# Designing a minibinder for a putative pre-16S rRNA nuclease

The target, a putative pre-16S rRNA nuclease from a candidate division NC10 bacterium: MKVLAVDWGWAKYGLAVSDDLGLTAHGLGTFPRRSEAQMLDAIAEQVGALHVDAIVVGLPRNMDGSDGPSAEAARAFAKALEDRSRLPVHLWDERLTTMAAERMLVGAGVRRRARRGLVDQVAATLILQGFLDRQRAAARRDAP

The starting binder, 82 residues long: SEENEFELLDILEEYLNEMHAIVMEVKRRGQKKKDVKLAKKILDKYREEQLKEVKKYVGGDPEFVEQVNNVYEEILAILLSN

Backbone model:
Amino acid sequence: MKVLAVDWGWAKYGLAVSDDLGLTAHGLGTFPRRSEAQMLDAIAEQVGALHVDAIVVGLPRNMDGSDGPSAEAARAFAKALEDRSRLPVHLWDERLTTMAAERMLVGAGVRRRARRGLVDQVAATLILQGFLDRQRAAARRDAP
Amino acid sequence: SEENEFELLDILEEYLNEMHAIVMEVKRRGQKKKDVKLAKKILDKYREEQLKEVKKYVGGDPEFVEQVNNVYEEILAILLSN
Repeated sequence: MKVLAVDWGWAKYGLAVSDDLGLTAHGLGTFPRRSEAQMLDAIAEQVGALHVDAIVVGLPRNMDGSDGPSAEAARAFAKALEDRSRLPVHLWDERLTTMAAERMLVGAGVRRRARRGLVDQVAATLILQGFLDRQRAAARRDAP
Repeated sequence: SEENEFELLDILEEYLNEMHAIVMEVKRRGQKKKDVKLAKKILDKYREEQLKEVKKYVGGDPEFVEQVNNVYEEILAILLSN
């Protein structure tokens, strides 16, 4: 089961994809969001080229669990992507993901300016890995 | 350069997040005509500022100009919707 993760933004988005077994996430990069239609087309192309079976979209939430300013836009995008791709689209809570990505790059000594593009790329990977780990944990609880 | 494009995209993202938050506040307050009018003026000013950043970082690259205009229209459509 191959999964694609999307870190949605108004001006840009990040992508990551899993291996064929859905165990390990790999970043694909950060891309300009020219319009919703352009982004949907670009992701549909990736879905086809990579033989993706499911999609996960990051959902930015406030620390109190309420939706942040971008969460409604991300939810709308996820619905449009599900309609366009006919694939299961899951939402993933981003509350800890951006902080983790920033801390990792600071710990590695990456300069602030260079961190901006890398944080987005790392964020999509962390979204995907968190989703994959949760799916694996759920499968263990259900196993005989 | 690729670094200039990433820096530009970060700057645009900050503007667009603020623009969207303003629109959502207008909707939360009941979509009053006075608030919609004020929000439209703020969105127009932010669009102008974004186009200045496009000129500064990528020399007015037409793809980025089109992006600013396209996404502005997306947020404007949300502001004007019922």

The site comprises the target's G9–K12 segment, its T30–E36 stretch, a helical patch around P69 and A73, and nearby R116 and D120. The binder meets it with helices 1 and 3. All complexes here are computer models, and all binding outcomes are predictions. Swaps always refer to the binder, and each variant is made from the incumbent, the best design so far.

## Helix 1 and the surroundings of target W10

Problem: How would D10S with H20F change engagement with the target?

Solution: It strengthens predicted engagement. H20 packed on target W10 and hydrogen-bonded to the P69 backbone; F20 gives up that bond but lies against W10, P69 and A73. S10 loses the salt bridge to target K12. A nonpolar ring plausibly suits this nonpolar patch, though neither swap is isolated. This variant becomes the incumbent.

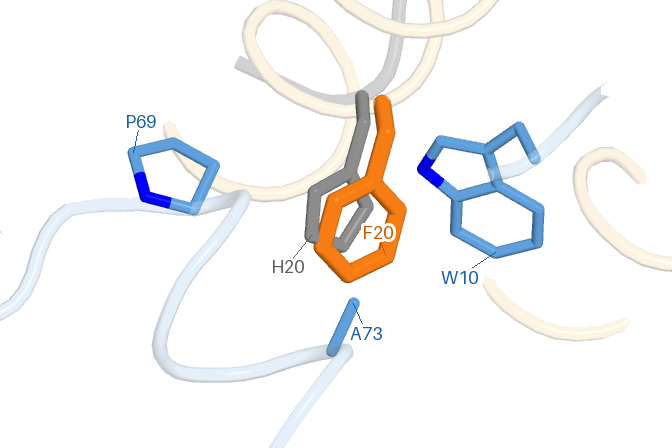
H20F beside target W10, P69 and A73, with the old side chain gray, the new one orange and target residues blue. In every panel, a dashed line is a polar contact in that particular model; the discussion ignores those that don't recur across predictions.

Problem: Is binding gained or reduced with L9K and I78K?

Solution: Sharply reduced, by prediction. L9 rested on target K12 and P32, while I78 grazed W10. The variant finds no reliable pose, perhaps because lysines suit neither nonpolar spots nor an already basic site.

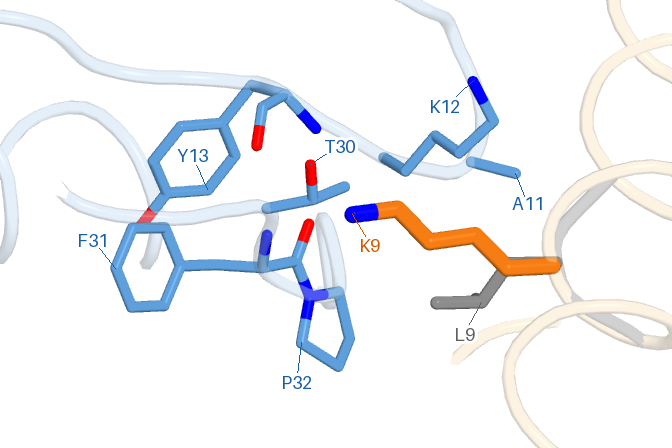
L9K, overlaid on the earlier pose, near target K12, T30 and P32.

Problem: Are S10D and V71T worth making?

Solution: Probably not; binding is predicted to fall. D10 regains the bridge to target K12 but sits near the like-charged D120. T71, like valine, only brushes target W10, R33 and R34, and binder F6 loses its packing on target T30 and Q121. The cause remains unclear.

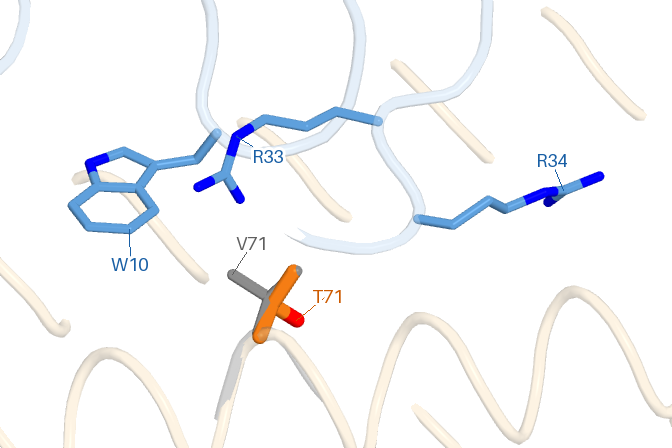
V71T beside target W10, R33 and R34.

Problem: Would S10D, L16M and V71T be a gain or a loss?

Solution: Neither; predicted binding is about level, so the incumbent stays. D10 now bridges target K12 and R116. M16 packs on target W10, where leucine also reached A11, and T71 remains peripheral. Only L16M separates this variant from the previous one, so flexible methionine appears to offset that loss.

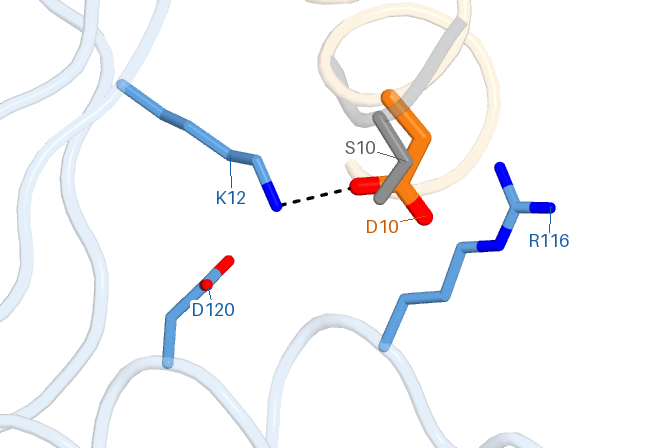
S10D among target K12, R116 and D120.

Problem: Do L12E and N17D hurt or help?

Solution: They hurt predicted binding badly. D17 gains a hydrogen bond to target S70, and position 12 still just skims target A11. However, binder Q67 and E74 lose hydrogen bonds to target R34 and E36. Charging position 12 may disturb the binder's own packing.

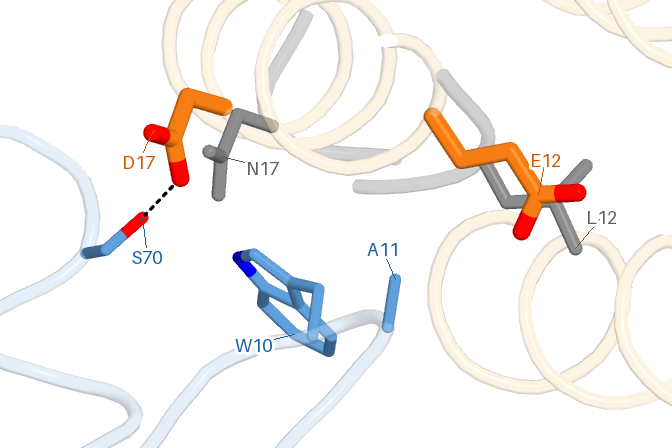
N17D and L12E near target W10, A11 and S70.

Problem: How would E14D, M24V and I75F change engagement?

Solution: They weaken it in the model. Each position keeps its target partner: R116, P69 and W10, respectively. Yet binder Q67 and E74 lose hydrogen bonds to the target backbone, suggesting that the altered side-chain sizes shift helix 3.

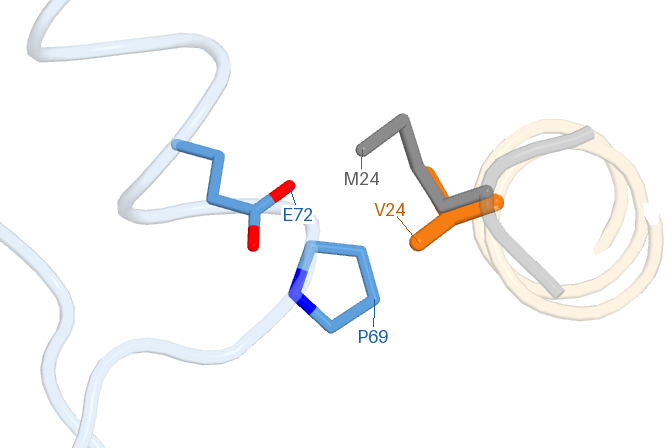
M24V beside target P69 and E72.

Problem: Is binding gained or reduced with F20L and E74K?

Solution: A steep reduction is predicted. The variant has no dependable pose. It removes the ring spanning target W10, P69 and A73, and puts a positive charge where E74 paired with target R33. Either could be responsible.

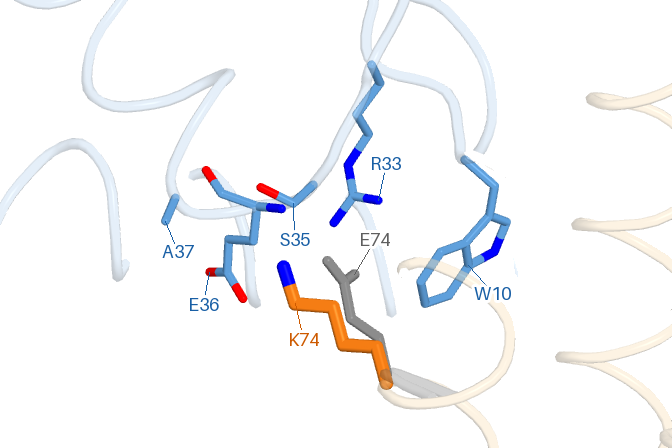
E74K, overlaid on the earlier pose, near target W10, R33 and E36.

Problem: Are L9V, L16W and V71W worth trying?

Solution: Probably not; predicted binding plunges. No convincing pose emerges. Positions 16 and 71 flank target W10, where two more tryptophans may not fit, and valine shortens the side chain that reached target K12 and P32.

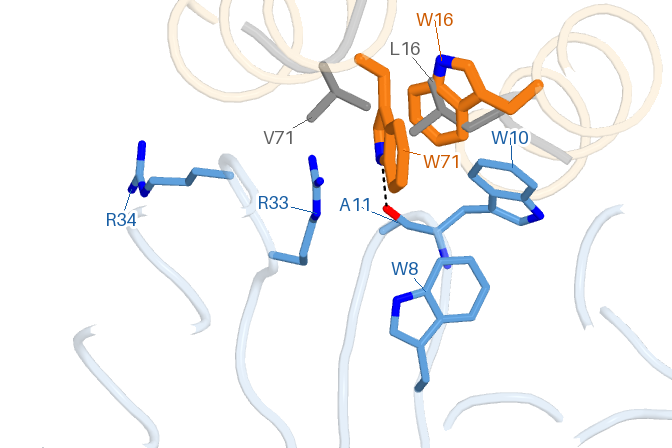
V71W and L16W around target W10, A11 and R33.

Problem: Would E13D, A21L and E74D be a gain or a loss?

Solution: A large predicted loss. The model cannot settle on a pose. E13 hydrogen-bonded to the backbone of target W10 and A11, and E74 bridged R33; aspartate may be too short for either job. Leucine could also crowd target P69, where A21 fitted.

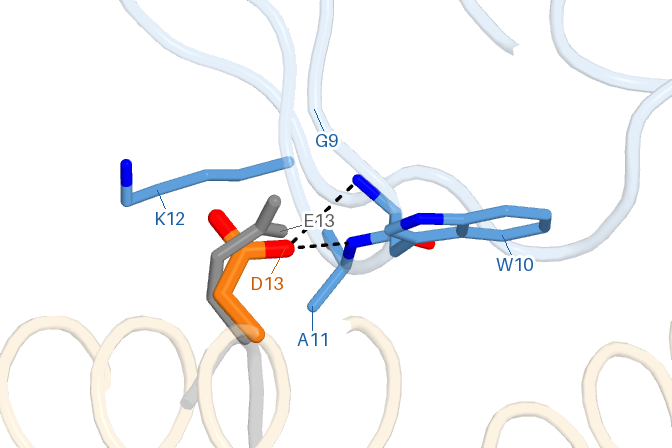
E13D beside target G9, W10, A11 and K12.

Problem: Do S10D, L16M and N17D hurt or help?

Solution: They help, by prediction. D10 bridges target K12, M16 covers W10 and A11 as leucine did, and D17 only grazes W10. Binder E13 adds a hydrogen bond to the K12 backbone, and V71 settles against W10. Compared with the earlier level result, this variant keeps V71 and adds D17, so either may matter. It becomes the incumbent.

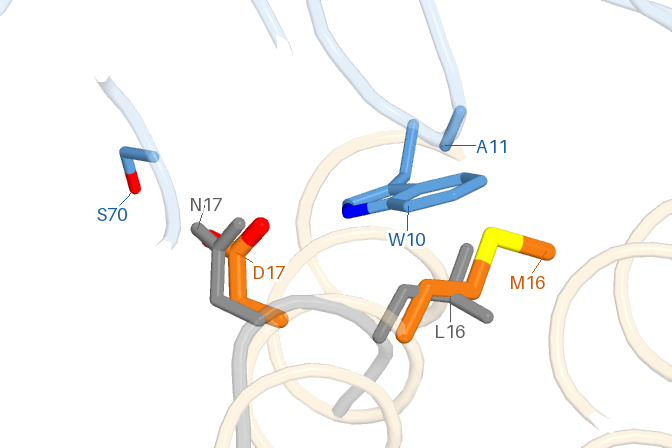
L16M and N17D near target W10, A11 and S70.

## The target's R33–R34 loop and the rim near T30

Problem: How would D17N, F64Y and Q67L change engagement?

Solution: They greatly weaken predicted engagement. Q67 hydrogen-bonded to target R34 and the backbone of A11 and R33. Leucine packs there but cannot make those bonds, a likely cost. N17 and Y64 touch the target only lightly, like their predecessors.

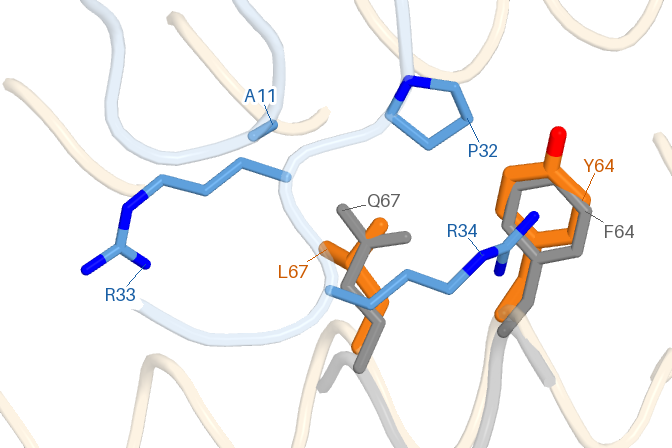
Q67L and F64Y near target A11, P32, R33 and R34.

Problem: Is binding gained or reduced with F6M and L9Q?

Solution: Reduced, the model predicts. M6 loses phenylalanine's contact with target T30, and Q9 merely brushes target A11 and P32, where leucine packed on K12 and P32. This rim seems to favor nonpolar cover.

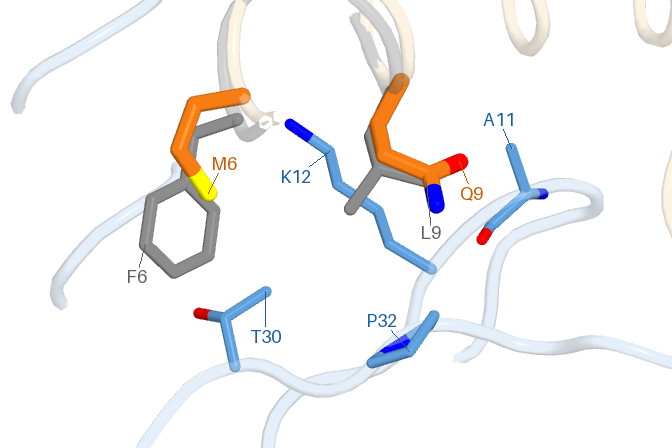
L9Q and F6M near target A11, K12, T30 and P32.

Problem: Are F6L and D10N worth making?

Solution: Probably not; weaker binding is expected. L6 also fails to hold target T30, and neutral N10 cannot form a salt bridge with target K12. Since an earlier incumbent managed with S10, the lost ring may matter too.

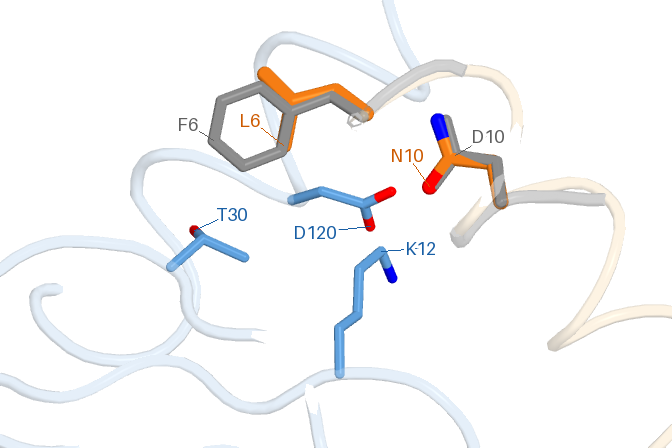
D10N and F6L near target K12, T30 and D120.

Problem: Would D17N and Q67L alone be a gain or a loss?

Solution: A large predicted loss. L67 packs on target A11 and R34 without glutamine's hydrogen bonds, so the earlier drop did not require F64Y. N17 remains peripheral and was present in earlier incumbents, making Q67L the likelier cause.

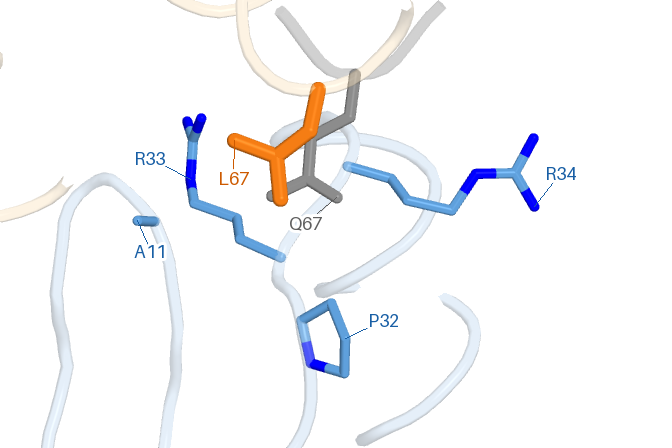
Q67L beside target A11, P32, R33 and R34.

Problem: Do E63D, V71K and E74R hurt or help?

Solution: They hurt severely in the prediction. No stable placement is found. The swaps shorten the partner of target R34, put a charge against W10, and face R33 with another arginine, which probably repels it.

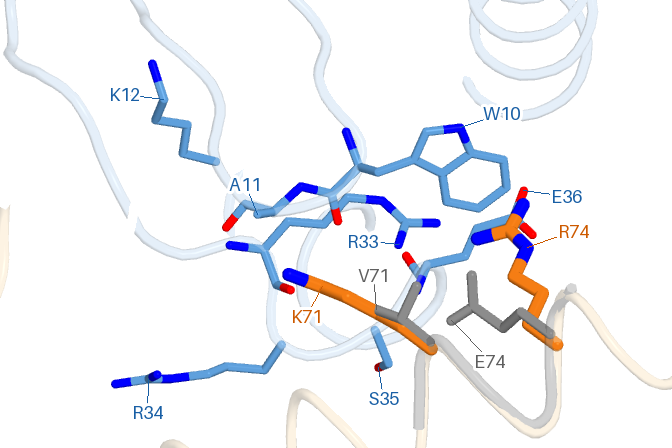
E74R and V71K, overlaid on the earlier pose, near target W10, R33, R34 and E36.

## Either side of target W10

Problem: How would E13Q and L38K change engagement?

Solution: They strengthen predicted engagement. Q13 keeps glutamate's packing and its hydrogen bonds to the backbone of target W10, A11 and K12. Position 38, on helix 2, stays clear of the target, while binder A21 regains target P69. A neutral amide may sit more comfortably against backbone, but the nearly unchanged contacts do not explain the gain. This variant becomes the incumbent.

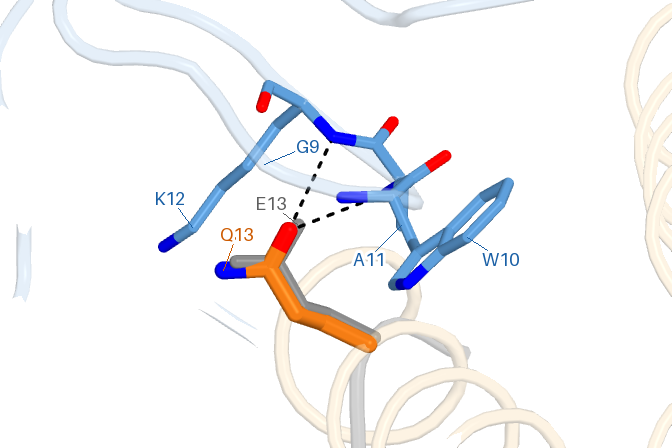
E13Q beside target G9, W10, A11 and K12.

Problem: Is binding gained or reduced with F20M and E74H?

Solution: Much reduced, by prediction. M20 keeps target W10 and P69 but misses A73. H74 packs on W10 and hydrogen-bonds to target R33, but loses the salt bridge and the bond to the E36 backbone. Both swaps plausibly contribute.

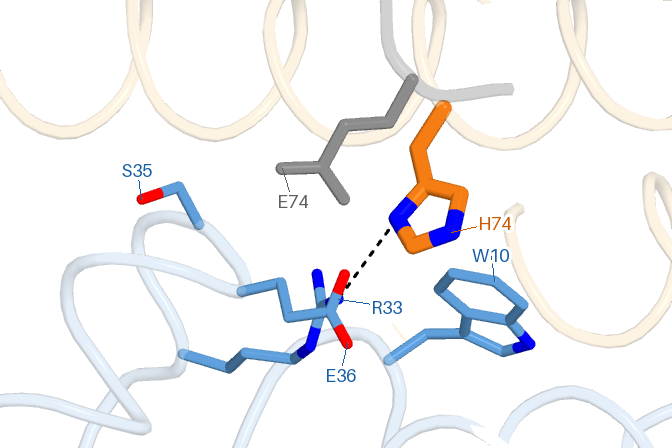
E74H beside target W10, R33, S35 and E36.

## What the target wants

The best design carries H20F, L16M, N17D, E13Q and L38K, with D10 restored. It is predicted to bind far better than the start.

Its sequence: SEENEFELLDILQEYMDEMFAIVMEVKRRGQKKKDVKKAKKILDKYREEQLKEVKKYVGGDPEFVEQVNNVYEEILAILLSN

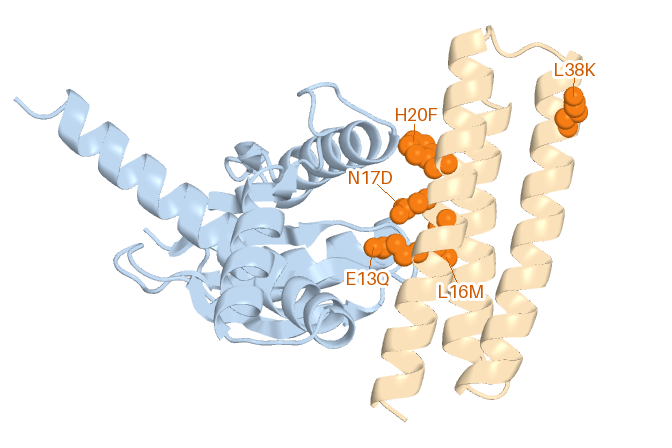
The final complex, with the target pale blue, the binder pale orange and side chains that differ from the start as orange spheres.

The predictions favor a nonpolar cradle for target W10, built from binder M16, F20, V71 and I75, with the F20 ring extending to target P69 and A73. Binder A21 and M24 also cover P69. At the rim, they favor leucine at 9 and phenylalanine at 6, although the F6 contact is not consistently present.

Binder positions 13 and 67 suit long side chains that hydrogen-bond to target backbone, glutamine in both cases. Acidic D10, E63 and E74 pair with target K12, R34 and R33, respectively.

Most evidence comes from combined swaps, but the predictions argue against lysine at 9 or 71, tryptophans crowding target W10, shortening position 13, a nonpolar residue at 67, and replacing F20 or E74.